Designing a minibinder against a DinB family protein

The target was a DinB family protein from Anaerolineales.

Target sequence: MTIEQDFVTNLHQLMGETFEKPIGIYLDKDTSLFQTLEAVSADEASIPVGKKCASLAAQVAHVTFYIESFERFALQGDTSPRDWGEIWRTVEKVTPQEWEALKDKLRQAYQRMDRLFHENKMWNEDTIGGSLSIVVHTAYHLGEIRQALCVLKK

Starting minibinder: NSLKAFLIILIIFLRAEEIERFGDDEEERKELKEFYEEQKKKNGKRNKLFQFMFIQIRSILYNR

Predicted starting complex, target first:
Amino acid sequence: MTIEQDFVTNLHQLMGETFEKPIGIYLDKDTSLFQTLEAVSADEASIPVGKKCASLAAQVAHVTFYIESFERFALQGDTSPRDWGEIWRTVEKVTPQEWEALKDKLRQAYQRMDRLFHENKMWNEDTIGGSLSIVVHTAYHLGEIRQALCVLKK
Amino acid sequence: NSLKAFLIILIIFLRAEEIERFGDDEEERKELKEFYEEQKKKNGKRNKLFQFMFIQIRSILYNR
Repeated sequence: MTIEQDFVTNLHQLMGETFEKPIGIYLDKDTSLFQTLEAVSADEASIPVGKKCASLAAQVAHVTFYIESFERFALQGDTSPRDWGEIWRTVEKVTPQEWEALKDKLRQAYQRMDRLFHENKMWNEDTIGGSLSIVVHTAYHLGEIRQALCVLKK
Repeated sequence: NSLKAFLIILIIFLRAEEIERFGDDEEERKELKEFYEEQKKKNGKRNKLFQFMFIQIRSILYNR
């Protein structure tokens, strides 16, 4: 078993735990991103917790945008600057149909990135760093989402 | 060392996200810009991922 093989195994476990289902690495039972979002209604997703805070709908859109930005970098070498503020300025309230579409877009982006990680043959400084950033960035926002949901659910 | 440099860049990105999301604190933005420029001088040409990250961070910190 090589160090690279150990890294890839742990990356897949972290991806699965973070997005799909915890196995006890760092998350409690039933606290993955998709499990968390399943408990969130469109009305709850539309409420910013605090006057200047993002809604959960905006948070989900932002996590998707991060994944897609790294996908473009990985597949096309696209390093062009993106508007990281657009979602914060434009996304707040969603209908039930829009909320389901945002969650579906997130799931599809995750599935494409997970497939990229499984198919990747070249693990180097770029791909190791990039893959870890997906896990870390998503977990960071998951913590924010769960704390906001704690407030919303009273 | 390579992991440490990357983690520092990721931290800068997350703090820039917070400034963009929660509104502008001019002193906090100035401090982050100074730290960004220091790190870019040290690691800006390290590899393609670092270049990508510094470009995205710049678009947040210096964007109107």

All structures and outcomes here were computed, not measured experimentally.

1. The predicted consequence of the binder replacements I55->H/I60->A was greatly weakened binding. In helix 3, I55 had rested against target T79 and P81, and I60 against target W84. H55 instead hydrogen bonded to the T79 backbone, while A60 made no lasting contact. The polar bond probably could not repay the lost hydrophobic packing. The starting design remained the reference, meaning the best design so far.

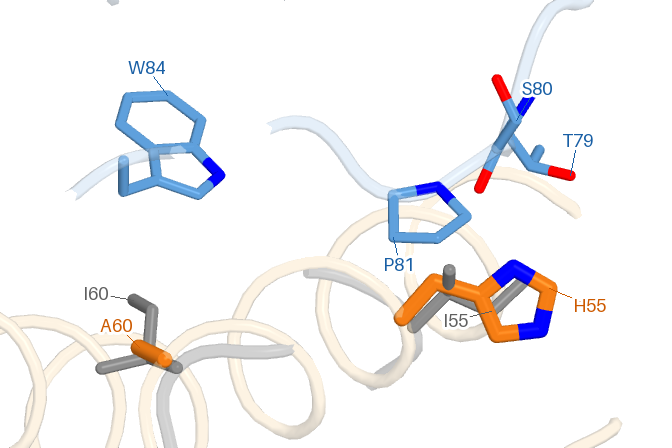
I55->H/I60->A with old side chains in gray, new ones in orange, and target T79, S80, P81 and W84 in blue. Here and below, any dashes link polar atoms that lie close in one sampled model; the text goes by what most predictions agree on, which may be fewer bonds.

2. The outcome of E20->L/R21->Y/Q56->M for modelled target engagement was a large loss. In helix 1, E20 and R21 had formed salt bridges with target R89 and E144, respectively. In helix 3, Q56 had hydrogen bonded to target W84 and the loop backbone at T79, S80 and R82. The variant could not be placed reliably, so blaming the removal of these polar groups was only an inference.

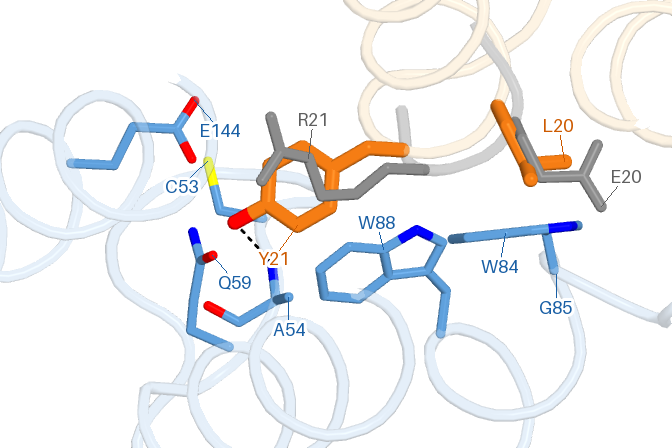
R21->Y/E20->L with target A54, Q59, G85, W88 and E144.

3. Of the reference and the Q56->R variant, the better predicted binder was the reference, by far. No dependable pose emerged, but this step isolated position 56. Glutamine's amide both donates and accepts hydrogen bonds, whereas arginine's longer, charged side chain only donates, which may have suited the target loop poorly.

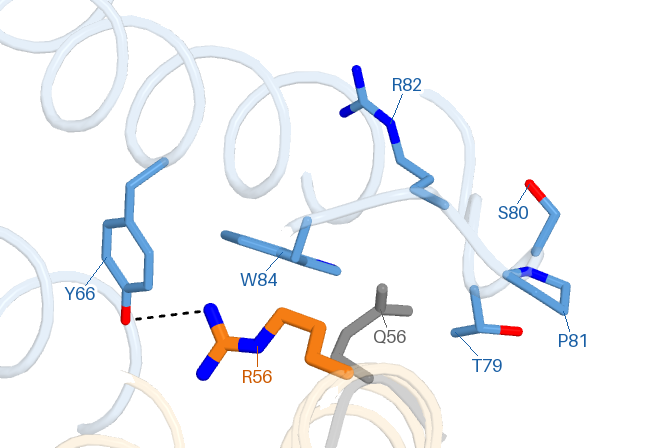
Q56->R with target Y66, T79, S80, R82 and W84.

4. When F6->L was made, computed recognition of the target improved. In helix 1, F6 had lain against target G129 and S133; L6 kept G129 and met L132 instead. Binder K48 also gained a backbone hydrogen bond to target D126. The smaller, branched hydrophobe seemed to fit this target helix better, and the variant became the reference.

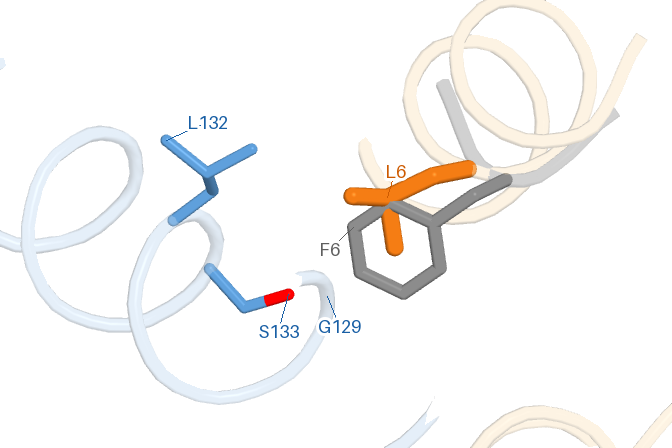
F6->L beside target G129, L132 and S133.

5. The binder bearing R46->Y/L49->K was predicted to stick far worse than the reference. Loop residue R46 had paired with target E125, whereas Y46 found no stable partner. L49 in helix 3 had nestled among target F70, F73, D126, G129 and G130, but K49 formed a salt bridge with E125 instead. Binder F50 and Q51 picked up contacts while E20 and F22 lost some, suggesting that the binder had shifted, perhaps to avoid burying a charge.

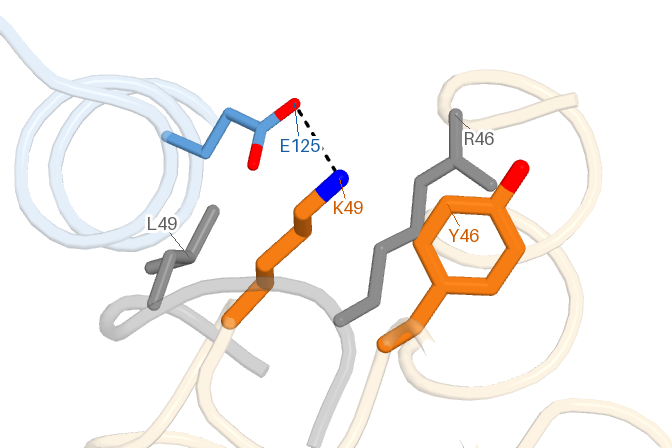
L49->K/R46->Y near target E125, with the old binder superimposed on the new pose.

6. Engineered into the reference, N47->S roughly preserved predicted binding. This loop position traded a hydrogen bond to target E125 for one to D126, and binder R46 gained packing against E125. Either small polar side chain apparently suited this acidic patch. The reference kept N47.

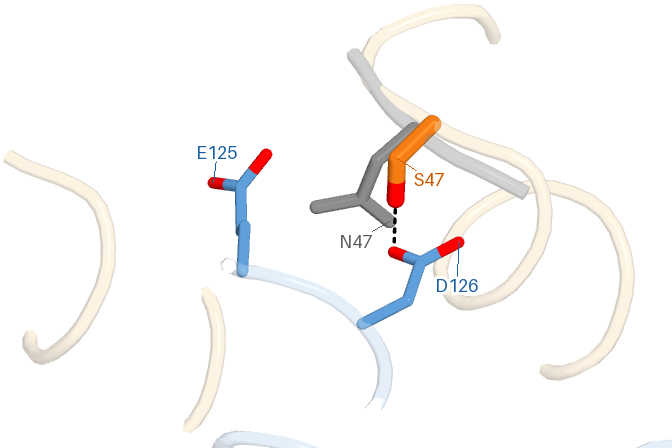
N47->S beside target E125 and D126.

7. The consequence of R21->M/F52->L/Q56->W was weaker computed binding. M21 still touched target A54 and W88 but lacked the E144 salt bridge. In helix 3, L52 kept target F73 and T79 while giving up S69 and F70. W56 leaned on target Y66, S69 and W84 without glutamine's hydrogen bonds. Binder L49 and M53 also lost aromatic contacts, and no single replacement could be blamed.

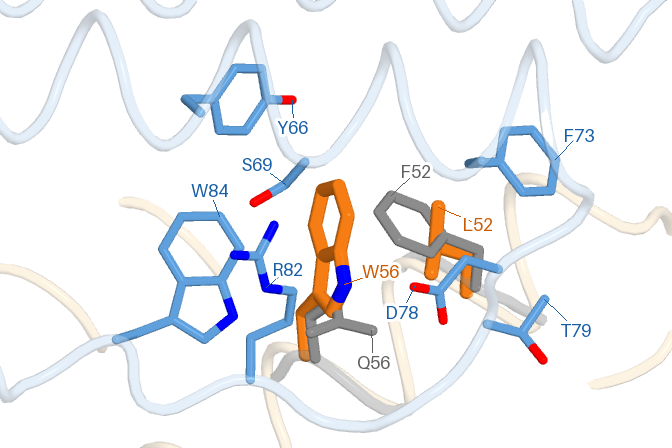
Q56->W/F52->L with target Y66, S69, F73, T79 and W84.

8. The outcome of L10->I/E20->Q/S59->A for predicted engagement was an improvement. In helix 1, I10 covered target S133 and V136 just as leucine had. Q20 gave up the salt bridge to target R89 but no longer held a negative charge near D83, and it touched W84 as well as G85 and W88. In helix 3, A59 kept target P81 without serine's bond to the R82 backbone. Relief of repulsion was a plausible explanation, though not isolated. All three replacements were carried forward.

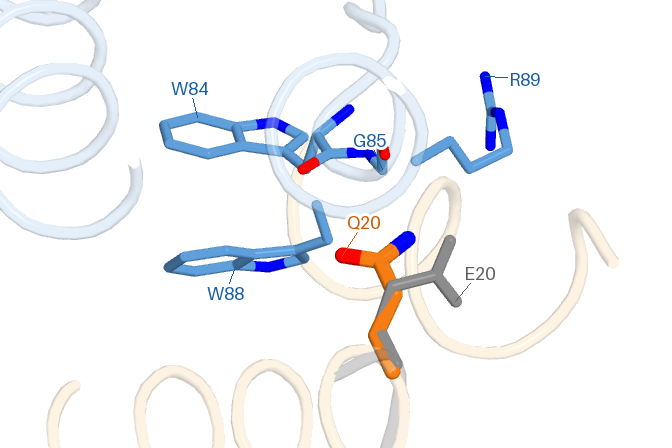
E20->Q with target W84, G85, W88 and R89.

9. Between the reference and the R46->K variant, neither was clearly the better predicted binder. Lysine only grazed target E125, where arginine had formed a salt bridge. That bridge therefore seemed to contribute little, as often happens when water competes for the charges. R46 stayed.

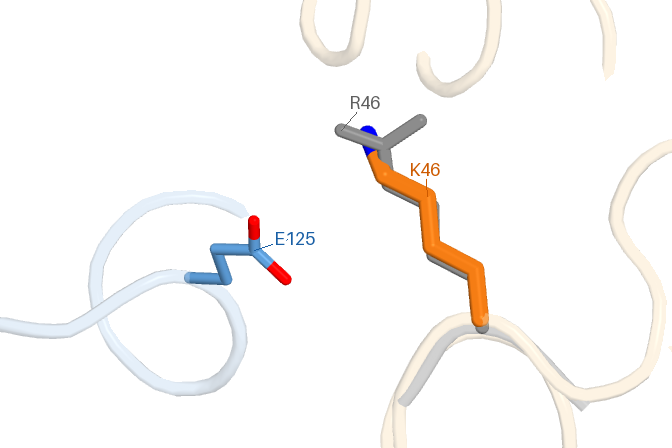
R46->K near target E125.

10. Once L6->S was made, modelled recognition deteriorated. Serine scarcely reached target G129 and left L132 behind, and the backbone bond from binder K48 to target D126 disappeared. New contacts from binder F13 and N47 evidently did not compensate. Read alongside step 4, this suggested that position 6 needed some hydrophobic bulk, and that smaller was not simply better.

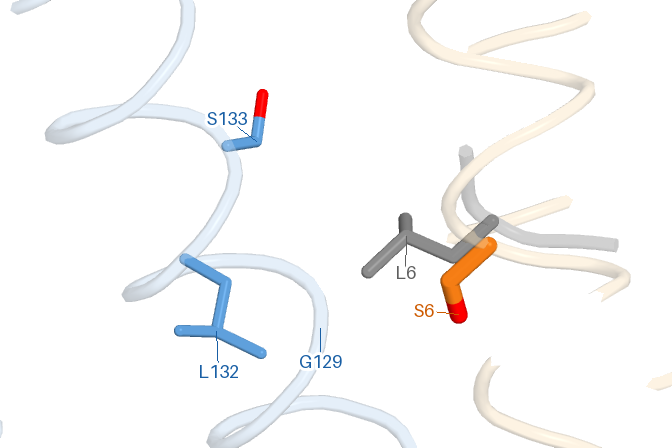
L6->S beside target G129, L132 and S133.

11. The binder carrying L6->Y/K48->L/A59->E was expected to hold the target less well than the reference. Y6 kept target G129 but exchanged L132 for E125, bonding to its backbone. In helix 3, L48 touched target F73 and T79 without the backbone bond to D126, while E59 stayed against target P81. The result fitted a preference for leucine over an aromatic ring at position 6, although the other replacements could have contributed.

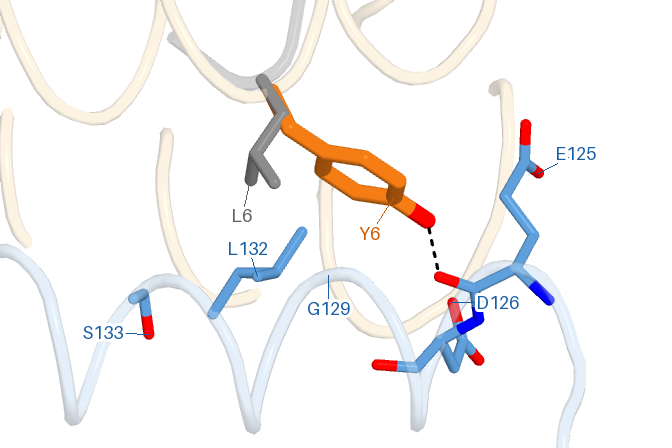
L6->Y with target E125, D126, G129 and L132.

12. Built into the reference, S2->F/F22->N tightened predicted binding. Near the start of helix 1, S2 had only brushed target E125, whereas F2 lay against E125 and G129. At the other end, N22 merely skimmed target K52 and C53, giving up the ring's packing on C53. Binder L14 and E17 gained packing on target H137, and binder R21 on target A54. Binder E18 lost both its bond to target Y140 and its closeness to the like-charged E144. Added packing may have driven the gain, and both replacements entered the reference.

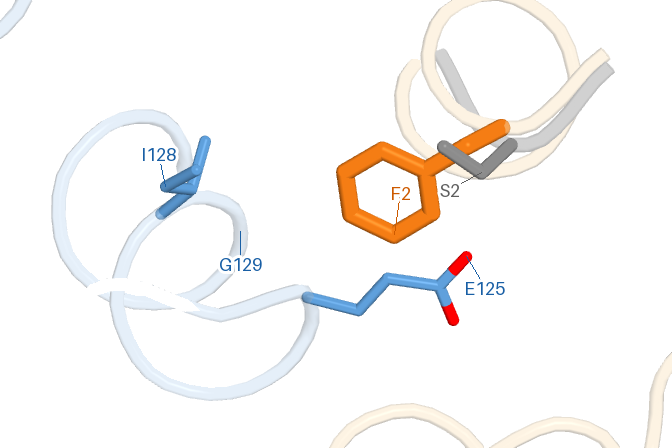
S2->F beside target E125, I128 and G129.

13. The modelled consequence of F2->S/I10->L/F13->M, all in helix 1, was weakened binding. S2 hydrogen bonded to target E125 but no longer covered G129. L10 retained target S133 and V136, and M13 retained target Y66 and W84. Elsewhere, binder L6 lost target L132, and binder E17 stopped packing against target H137. Removing the aromatic rings may have loosened the fit, but their effects were not separated from that of position 10.

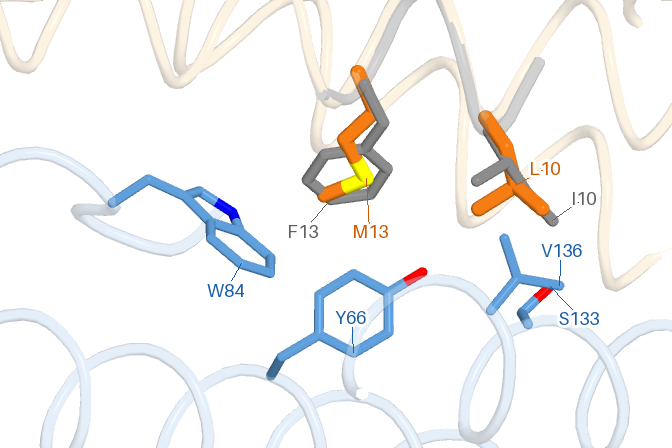
I10->L/F13->M with target Y66, W84, S133 and V136.

14. For computed engagement, the outcome of R21->F/N22->I/F52->Y was a large loss. R21 had combined packing on target A54 and W88 with the E144 salt bridge, N22 had made little contact, and F52 had sat among target S69, F70, F73 and T79. Losing the charge or crowding in a hydroxyl could have hurt, but without a trustworthy pose the contacts could not settle it.

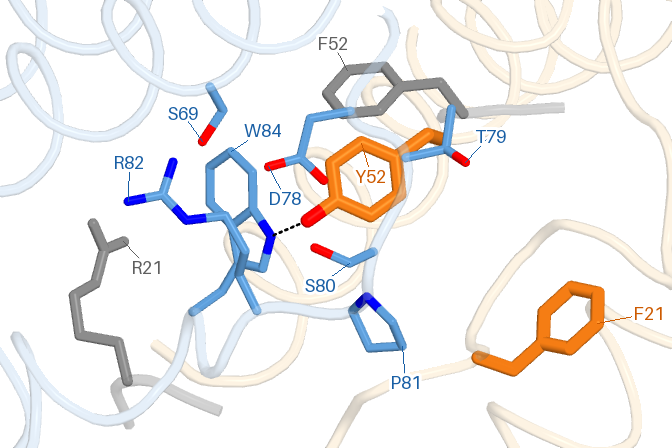
F52->Y/R21->F, shown with target S69, D78, T79 and W84.

15. The binder bearing Q20->W/K48->N/Q56->V stuck far worse than the reference in the prediction. W20 added target R89 to its G85 and W88 contacts, and N48 preserved lysine's interactions. V56 still touched target W84 but could not form glutamine's hydrogen bonds. Packing on target H137 by binder L14 and E17, and on target S69 by binder F52, also went. Given step 3, position 56 was the likeliest cause.

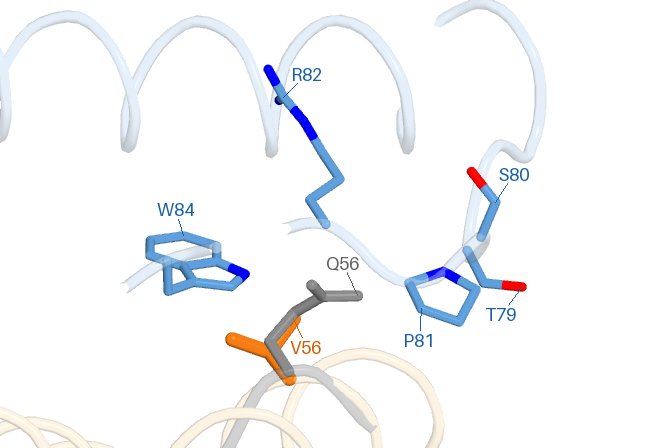
Q56->V with target T79, S80, P81, R82 and W84.

16. Introduced into the reference, L6->Q/Q20->L loosened predicted binding. Q6 hydrogen bonded to target S133 and the G129 backbone but lost L132, while L20 added target W84 to G85 and W88. As with serine in step 10, a polar group seemed a poor substitute for L6, perhaps because burying it meant stripping away water. An effect of L20 could not be excluded.

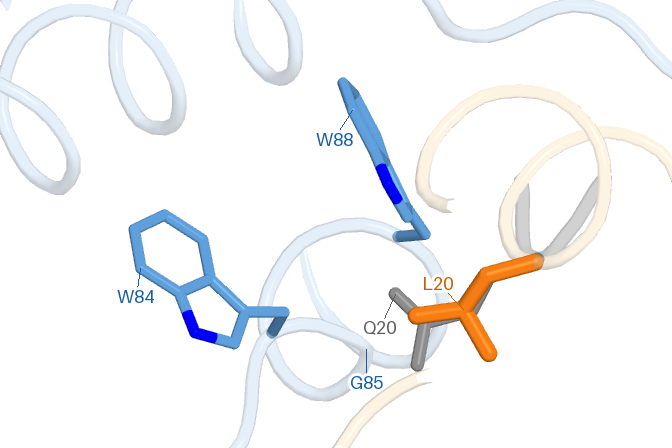
Q20->L beside target W84, G85 and W88.

The best design overall came from step 12 and carried S2->F/F6->L/L10->I/E20->Q/F22->N/S59->A. It was predicted to bind far better than the start, with a confidently modelled interface.

Final sequence: NFLKALLIIIIIFLRAEEIQRNGDDEEERKELKEFYEEQKKKNGKRNKLFQFMFIQIRAILYNR

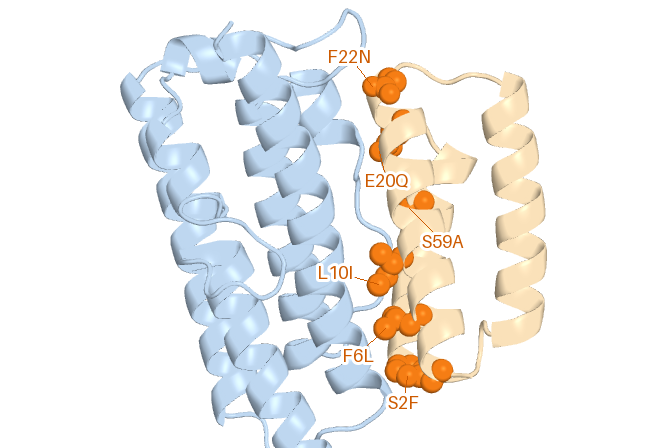
The final complex, with the target in pale blue, the binder in pale orange, and side chains that differ from the start as orange spheres.

The predictions favored a hydrophobic face on binder helix 1, with F2, L6 and I10 along the target helix from E125 to V136, F13 against target Y66 and W84, and L14 against target H137 and Y140. At position 6, a medium-sized aliphatic side chain did best. Further along, the favored design was polar: E17 hydrogen bonded to target H62, H137 and H141, Q20 was neutral, and R21 paired with target E144. Binder L14 and E17 were never varied, and positions 2, 10, 13, 20 and 21 changed only in combinations, so those preferences were less certain.

On helix 3, the predictions most clearly favored Q56, whose amide matched the target's loop backbone and W84. Around it, hydrophobic L49, F52 and M53 covered the target's F70 and F73 patch, while I55 and I60 met the target loop. Binder loop positions 46 and 47 tolerated conservative replacements. The changes to avoid, by these predictions, were replacing Q56 and making position 6 polar or aromatic, and more tentatively putting a charge at 49, removing the charge at 21, or giving up the packing at 55 and 60.